The target is the large ribosomal subunit protein uL29 from a Chlamydiia bacterium. Its site is a mostly helical surface, with a cluster of glutamates beside a hydrophobic patch bordered by basic residues.

Target sequence: MSRATELRDQTVEELEATASDLYKELFGLRNTIKGTGARAEKPHLFKEKRQAIARIHTVLREKKKAMSGA

Starting antibody Fv: VH: EVQLLESGGRLVQPGGSLTLSCAASGFTFSDASMSWLRQAPGKGLEWVSGISSIFLIEYYAASVKGRFTISRDNSKNTLYLQMNSLTADDTAVYYCAKGGGSPPLPGGFAYWGQGTLVTVSS VL: DIQMTQSPSTLSASVGDRVNITCRASQSIKNKLAWYQQKPGKAPKFLMYKASNLNTGVPSRFSGSGSGTEFTLTISSLQPDDFATYYCQHYYDDLLTFGQGTKVEIK

Predicted starting complex, target first:
Amino acid sequence: MSRATELRDQTVEELEATASDLYKELFGLRNTIKGTGARAEKPHLFKEKRQAIARIHTVLREKKKAMSGA
Amino acid sequence: EVQLLESGGRLVQPGGSLTLSCAASGFTFSDASMSWLRQAPGKGLEWVSGISSIFLIEYYAASVKGRFTISRDNSKNTLYLQMNSLTADDTAVYYCAKGGGSPPLPGGFAYWGQGTLVTVSS
Amino acid sequence: DIQMTQSPSTLSASVGDRVNITCRASQSIKNKLAWYQQKPGKAPKFLMYKASNLNTGVPSRFSGSGSGTEFTLTISSLQPDDFATYYCQHYYDDLLTFGQGTKVEIK
């Protein structure tokens, strides 16, 4: 996943598309766990995806603030 | 099938106000970034404003910033453009266009409405 | 803001001609460039993205090249359906701009 500096070089549309894909991946992982009744086989993937989403939200919040101040 | 239908264009006097609407169907509206573009008679295309899908971030071309406000109502699948302090330079056909989301767009605007004419004249 | 400049403004051509349209950006936009075709009274039609990738359904006589600041749209053998105005547009940052357009008309 990109570091915050790399994310700041992307457009809002690119960042939101990435976030959307990550949300869909997380939803798919939850459905797999729910359907089997088992714990997640790869819990570090949940953590990595949640952290990637959080970084994207931070950058998007920064961009939103900058645009309203500009 | 993606469909976009603009409405609300009419004749207004300089200094006046107008709200345009764009009814959307055939895609998940809440997933898509949306834009307004315009074309003055006999002139080229100009991007006017956009609004993102998740954080609802609003963008404006310098020519309209402070005078125009973009908004969306995802429960009605409708995009809006509130236009204030209109001048003759704002006379154009206004288009609603879909950006990213589902169906995905690799860049640019693949889906456009038919346009609605705004005329600013005394 | 990134300015996009097209040349020529108008181009007269005959069916079968090879047509080249140039688009220049005021700073590097890498390959983040789209091309559109527009006929009178109609909304623009999306032709191309990433400077050279054709949109679905666009005929193979259309091609694109370039990166950085200079880009070219080529129609290898002009057809009657191709008489139209063509626009480039960058999507490199959050503030989008179009070129002023190139009208391709019957010679």

All structures here are predicted, and the changes in binding come from a computational model's assessment of them, with nothing measured. Binder residues are marked HC (heavy chain) or LC (light chain), and unmarked residues belong to the target. Numbering is sequential along each chain.

At the start, CDR-H2 hydrogen-bonds to Glu16, while HC Phe55, HC Ile57 and HC Tyr59 cover the patch around Val12, Leu60 and Met67. LC Lys32 pairs with Glu14, and LC Asp94 with Lys63. Each trial modifies the best design so far, called the parent sequence.

Trial 1 combines HC Phe55→Leu and HC Gly100→Asp. The phenylalanine rests against His57, Leu60 and Arg61, and the glycine backbone hydrogen-bonds to Glu13. The binder bearing both is predicted to stick about as well as the parent sequence, which stays. Leucine keeps the backbone hydrogen bonds to Glu16 and Lys64 but packs only against Leu60, and aspartate finds no lasting partner. The lost contacts may be dispensable, or offset by a new hydrogen bond from HC Lys65 to the Met67 backbone.

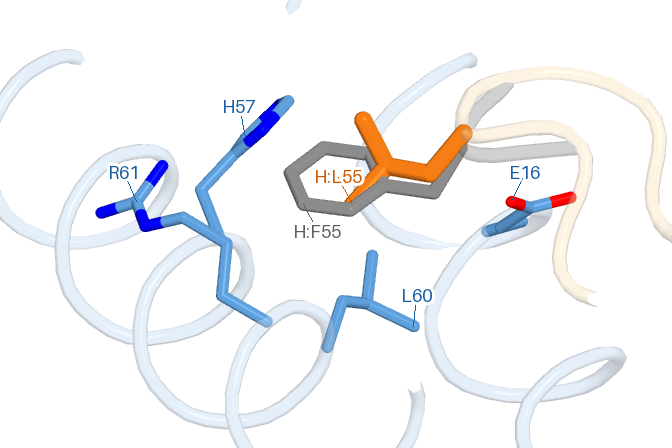
HC Phe55→Leu beside Glu16, His57, Leu60 and Arg61, with the old side chain gray, the new one orange and target residues blue. Each close-up shows one of several predicted models, with close polar atoms joined by dashes; the text goes by what most predictions agree on, which may be fewer bonds.

Trial 2 makes HC Ser53→Ala and LC Lys32→Tyr. The serine hydrogen-bonds to Glu16, and the lysine forms a salt bridge with Glu14. The pair is expected to lower affinity and is dropped. Alanine keeps only the backbone bond, and tyrosine just grazes Glu14. Giving up polar contacts with little in return probably explains the loss, though the two effects cannot be separated.

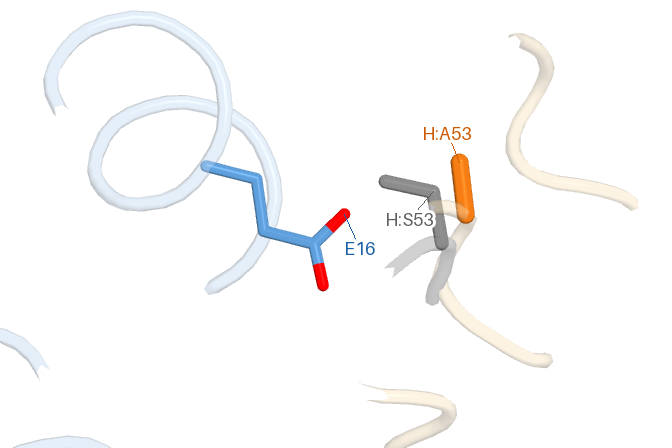
HC Ser53→Ala beside Glu16.

Trial 3 makes LC Leu96→Arg in CDR-L3, where leucine has no stable contact with the target. Placed in the parent sequence, it shifts predicted binding favorably and is carried forward. Arginine forms a salt bridge with Glu13. Giving this acid a positive partner apparently outweighs the contacts LC Asp94 loses with Lys63 and Met67.

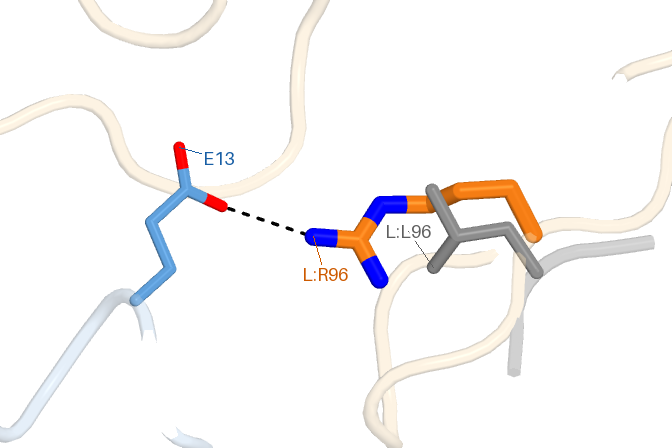
LC Leu96→Arg beside Glu13.

Trial 4 combines HC Ser52→Gly, HC Gly101→Leu and LC Tyr91→Ser. The serine hydrogen-bonds to Glu16, the glycine has no steady partner, and the tyrosine brushes Thr11. This binder is predicted to stick better than the parent sequence, and all three substitutions are kept. None of the new residues makes a firm contact, but HC Ile54 now reaches Leu60, HC Pro106 meets Ala17, and LC Asp94 regains Met67. Other contacts disappear, so the interface offers no clear explanation, and no single substitution can take the credit.

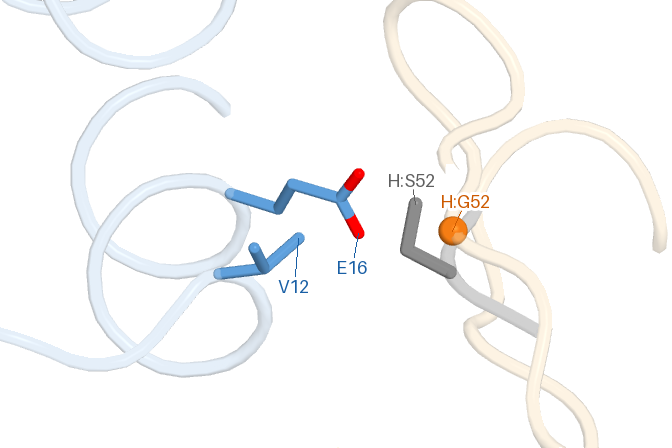
HC Ser52→Gly beside Val12 and Glu16.

Trial 5 makes HC Ser33→Arg, HC Gly52→Arg and HC Phe55→Asp. The serine, in CDR-H1, lightly touches Glu13 and Glu16, the glycine skims Glu16, and the phenylalanine covers the Leu60 patch. The set is expected to lower affinity sharply and is discarded. No reliable bound arrangement emerges. The arginines may be too bulky despite the nearby acids, and aspartate would put a charge against a nonpolar surface.

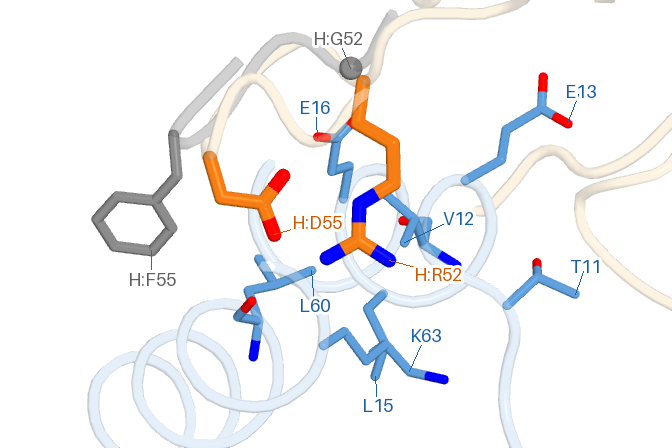
HC Phe55→Asp and HC Gly52→Arg laid onto the earlier design's pose, near Val12, Glu13, Glu16 and Leu60.

Trial 6 makes LC Asp93→Ser, at a CDR-L3 position in marginal contact with Thr11. It leaves predicted binding about where it was and is not adopted. Serine is just as peripheral, and although HC Pro106 loses touch with Glu14 and Ala17, the aspartate seems to contribute little.

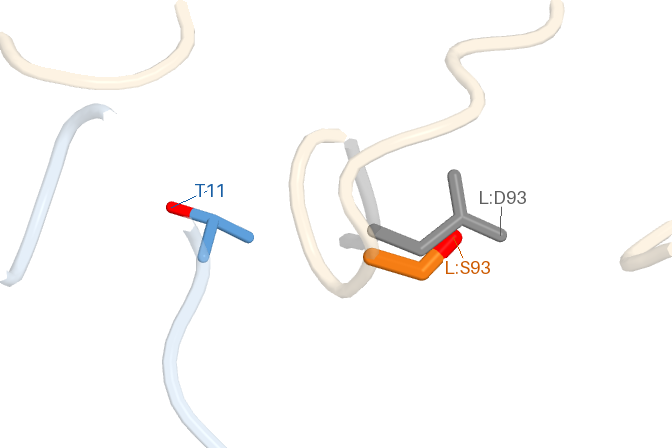
LC Asp93→Ser beside Thr11.

Trial 7 combines HC Gly52→Met, HC Phe55→Leu and LC Lys32→Arg, replacing residues that respectively skim Glu16, cover the Leu60 patch and pair with Glu14. The variant is predicted to stick worse than the parent sequence, which stays. Methionine lies against Val12 and Glu13, leucine holds Leu60 and Arg61, and arginine preserves the salt bridge, but HC Ile57 loses Leu60. Since the other changes are conservative, added bulk at HC position 52 is the likeliest cause.

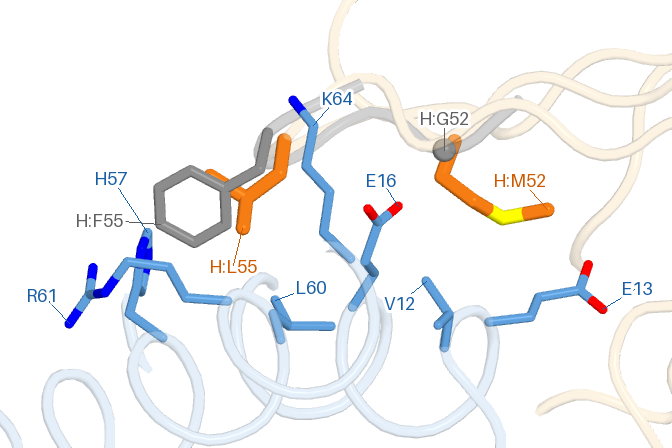
HC Phe55→Leu and HC Gly52→Met near Val12, Glu13, Glu16, Leu60 and Arg61.

Trial 8 makes HC Ile54→Trp and LC Asp94→Asn. The isoleucine contacts Glu16 and Leu60. The aspartate sits against Thr11, Val12 and Met67, hydrogen-bonds to the Val12 backbone and, in this parent sequence, again pairs with Lys63. The substitutions are expected to lower affinity greatly and are dropped. The binder cannot be placed with confidence. Tryptophan may crowd the interface, and neutral asparagine cannot form the salt bridge.

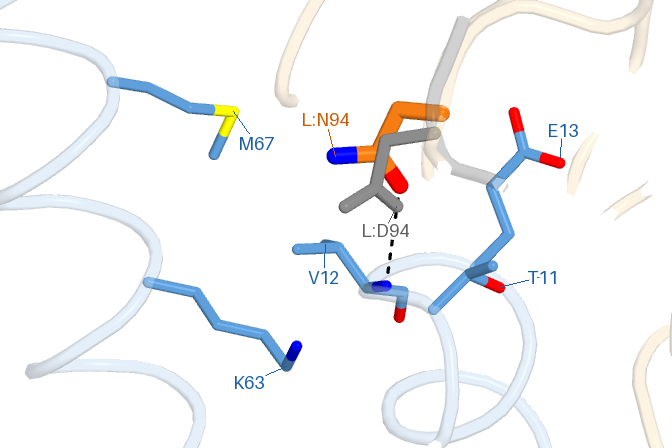
LC Asp94→Asn near Thr11, Val12, Lys63 and Met67.

Trial 9 combines HC Ser53→Lys, HC Glu58→Phe and LC Asp94→Val. The serine bonds to Glu16, the glutamate grazes Met67, and the aspartate links Val12 and Lys63. In the parent sequence, they shift predicted binding very unfavorably and are not kept. The complex is too uncertain to read contacts from. Valine cannot reproduce the aspartate's polar interactions, a plausible cause, though either HC substitution may contribute.

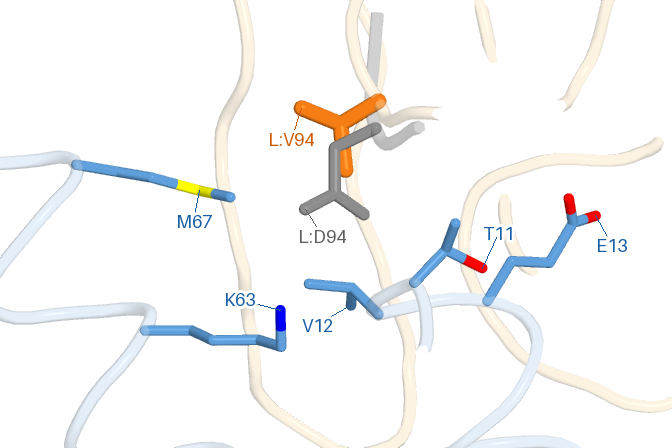
LC Asp94→Val laid onto the earlier design's pose, near Thr11, Val12, Lys63 and Met67.

Trial 10 pairs HC Phe55→Leu with HC Pro106→Ala. The ring meets His57, Leu60 and Arg61, and the CDR-H3 proline lies along Glu13, Glu14 and Ala17. The binder bearing both is predicted to stick about as well as the parent sequence, which is retained. Leucine gives up His57 and alanine gives up Ala17, which HC Pro103 picks up. The smaller side chains seem to preserve enough packing.

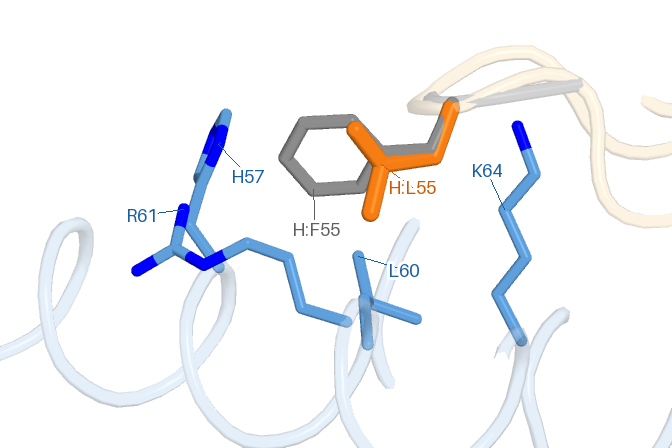
HC Phe55→Leu beside His57, Leu60, Arg61 and Lys64.

Trial 11 makes HC Gly52→Arg and LC Arg96→Ile. The glycine scarcely contacts Glu16, while the LC arginine pairs with Glu13. These substitutions are expected to lower affinity steeply and are discarded. No dependable pose is found. Isoleucine cannot supply the salt bridge, and an arginine at HC position 52 does not make up for it, perhaps for lack of room.

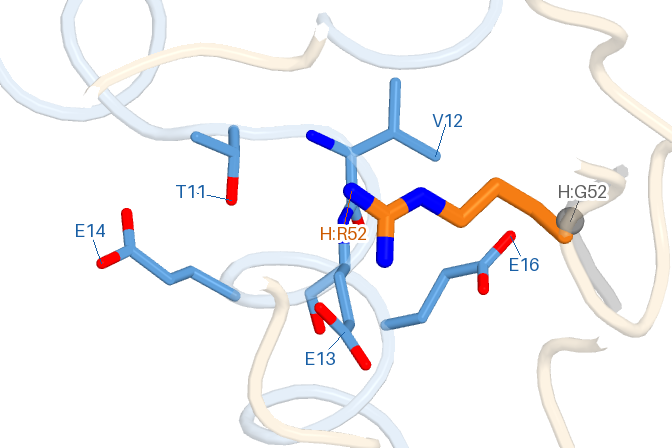
HC Gly52→Arg laid onto the earlier design's pose, near Val12, Glu13, Glu14 and Glu16.

Trial 12 combines HC Phe55→Ser, HC Pro104→Ile and LC Lys32→Glu. The phenylalanine covers the Leu60 patch, the proline brushes Ala17, and the lysine pairs with Glu14. Together they cause a large unfavorable shift in predicted binding, and the parent sequence stands. With no trustworthy complex, the explanation rests on chemistry: serine offers little nonpolar surface, and glutamate would probably repel Glu14.

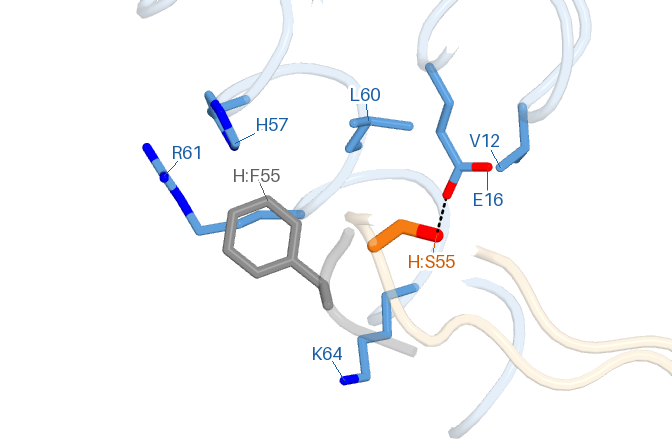
HC Phe55→Ser near His57, Leu60, Arg61 and Lys64.

Trial 13 makes HC Ser53→Phe and LC Asp93→Ser. The HC serine bonds to Glu16 through both backbone and side chain, and the aspartate grazes Thr11. This binder is predicted to stick better than the parent sequence, and both substitutions are carried forward. Phenylalanine keeps the backbone bond and lies against Glu16 and Ser20, while LC Ser93 stays peripheral. Because the LC substitution alone is neutral in trial 6, the gain probably comes from the ring, whose packing more than replaces the hydroxyl's hydrogen bond.

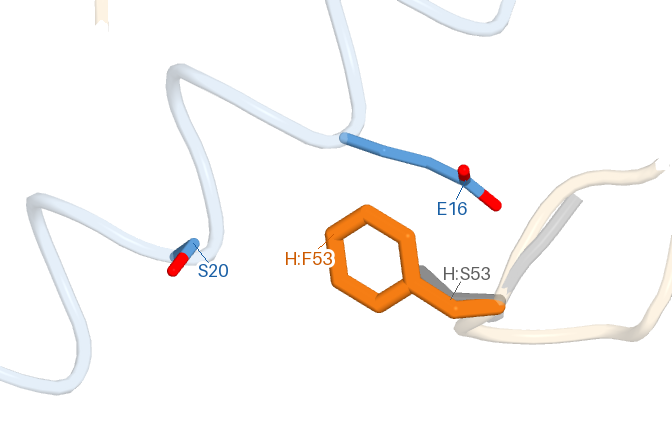
HC Ser53→Phe beside Glu16 and Ser20.

Trial 14 combines HC Gly52→Asp, HC Pro103→Arg and LC Arg96→Tyr. The glycine and proline only skim Glu16 and Asp21, respectively, and the arginine pairs with Glu13. The set is expected to lower affinity greatly and is dropped. HC Arg103 gains a salt bridge with Asp21, but tyrosine leaves Glu13, and HC Asp52 puts a negative charge beside Glu16. The binder shifts, and HC Phe53 and HC Ile54 lose their backbone bonds to Glu16. A new charge pair at the edge apparently cannot repay these central losses.

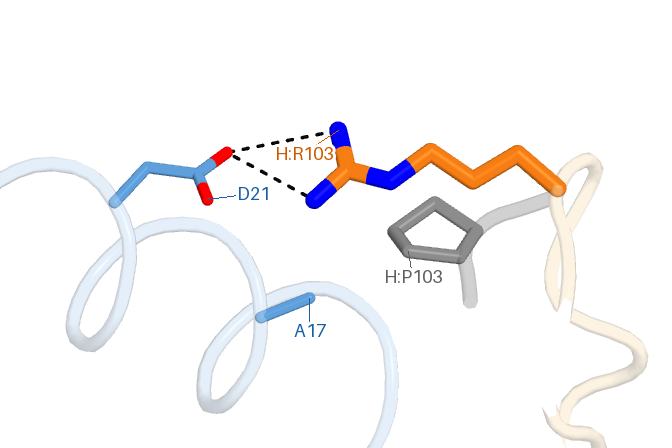
HC Pro103→Arg near Ala17 and Asp21, with the old binder laid onto the new pose.

Trial 15 makes HC Phe55→Leu alone, replacing the ring that meets His57, Leu60 and Arg61. It leaves predicted binding essentially where it was, and phenylalanine stays. Leucine retains Leu60, Arg61 and the backbone bond to Lys64, suggesting that neither aromaticity nor the His57 contact is essential.

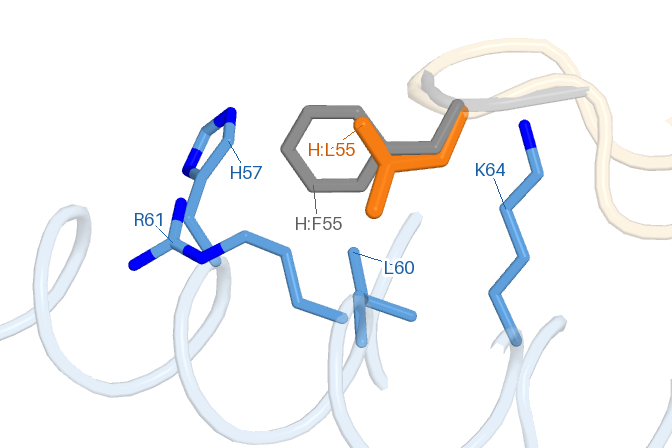
HC Phe55→Leu with His57, Leu60, Arg61 and Lys64.

Trial 16 combines HC Phe55→Leu, HC Gly107→Asn and LC Asp94→Ser. The phenylalanine covers the Leu60 patch, the glycine backbone bonds to Glu13, and the aspartate engages Thr11, Val12, Lys63 and Met67. The variant is predicted to stick worse than the parent sequence and is not kept. Leucine behaves as before, asparagine bonds to Glu14 instead of Glu13, and serine trades the aspartate's contacts for a hydrogen bond to Glu13. As leucine alone is neutral, the cost probably lies with one or both of the other substitutions.

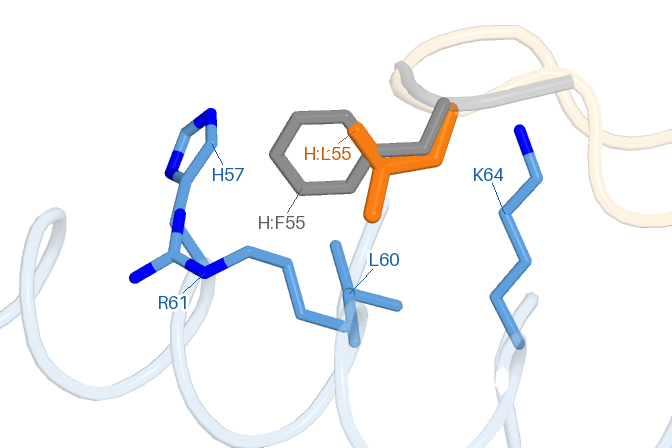
HC Phe55→Leu near His57, Leu60, Arg61 and Lys64.

The best design overall comes from trial 13 and carries HC Ser52→Gly, HC Ser53→Phe, HC Gly101→Leu, LC Tyr91→Ser, LC Asp93→Ser and LC Leu96→Arg. Its predicted binding is far better than that of the starting Fv, with moderate confidence in the modelled interface.

Final sequence: VH: EVQLLESGGRLVQPGGSLTLSCAASGFTFSDASMSWLRQAPGKGLEWVSGIGFIFLIEYYAASVKGRFTISRDNSKNTLYLQMNSLTADDTAVYYCAKGGLSPPLPGGFAYWGQGTLVTVSS VL: DIQMTQSPSTLSASVGDRVNITCRASQSIKNKLAWYQQKPGKAPKFLMYKASNLNTGVPSRFSGSGSGTEFTLTISSLQPDDFATYYCQHSYSDLRTFGQGTKVEIK

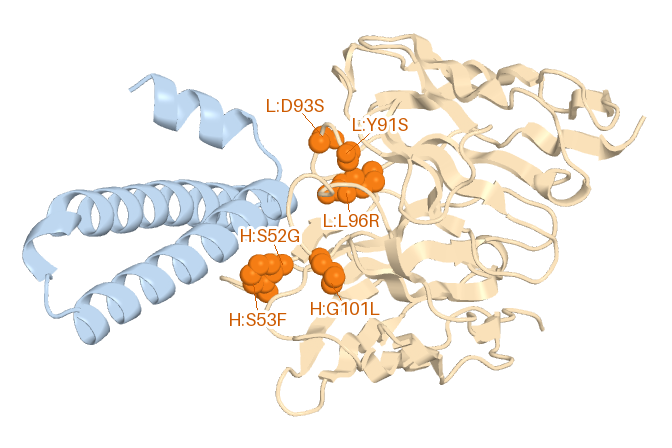
The whole final complex, with the target pale blue, the binder pale orange and side chains that differ from the start as orange spheres.

The predictions favor a binder that matches the site's charges, with LC Arg96 at Glu13, LC Lys32 at Glu14 and LC Asp94 at Lys63 and the Val12 backbone. Only the arginine's benefit is isolated, but every variant that removes one of these charges fares worse. In CDR-H2, they favor glycine at HC position 52 and backbone hydrogen bonds from HC Phe53 and HC Ile54 to Glu16, with the ring extending to Ser20. HC position 55 suits a hydrophobic side chain, either phenylalanine or leucine, which joins HC Ile57 and HC Tyr59 over Val12, Leu60 and Met67. HC Pro106 and HC Gly107 complete the contacts around Glu13, while LC position 93 accepts aspartate or serine.

The changes to avoid, all inferred from combined substitutions, are bulk or negative charge at HC position 52, small polar residues at HC position 55, an acid facing Glu14, and peripheral contacts gained at the expense of those with Glu13 and Glu16.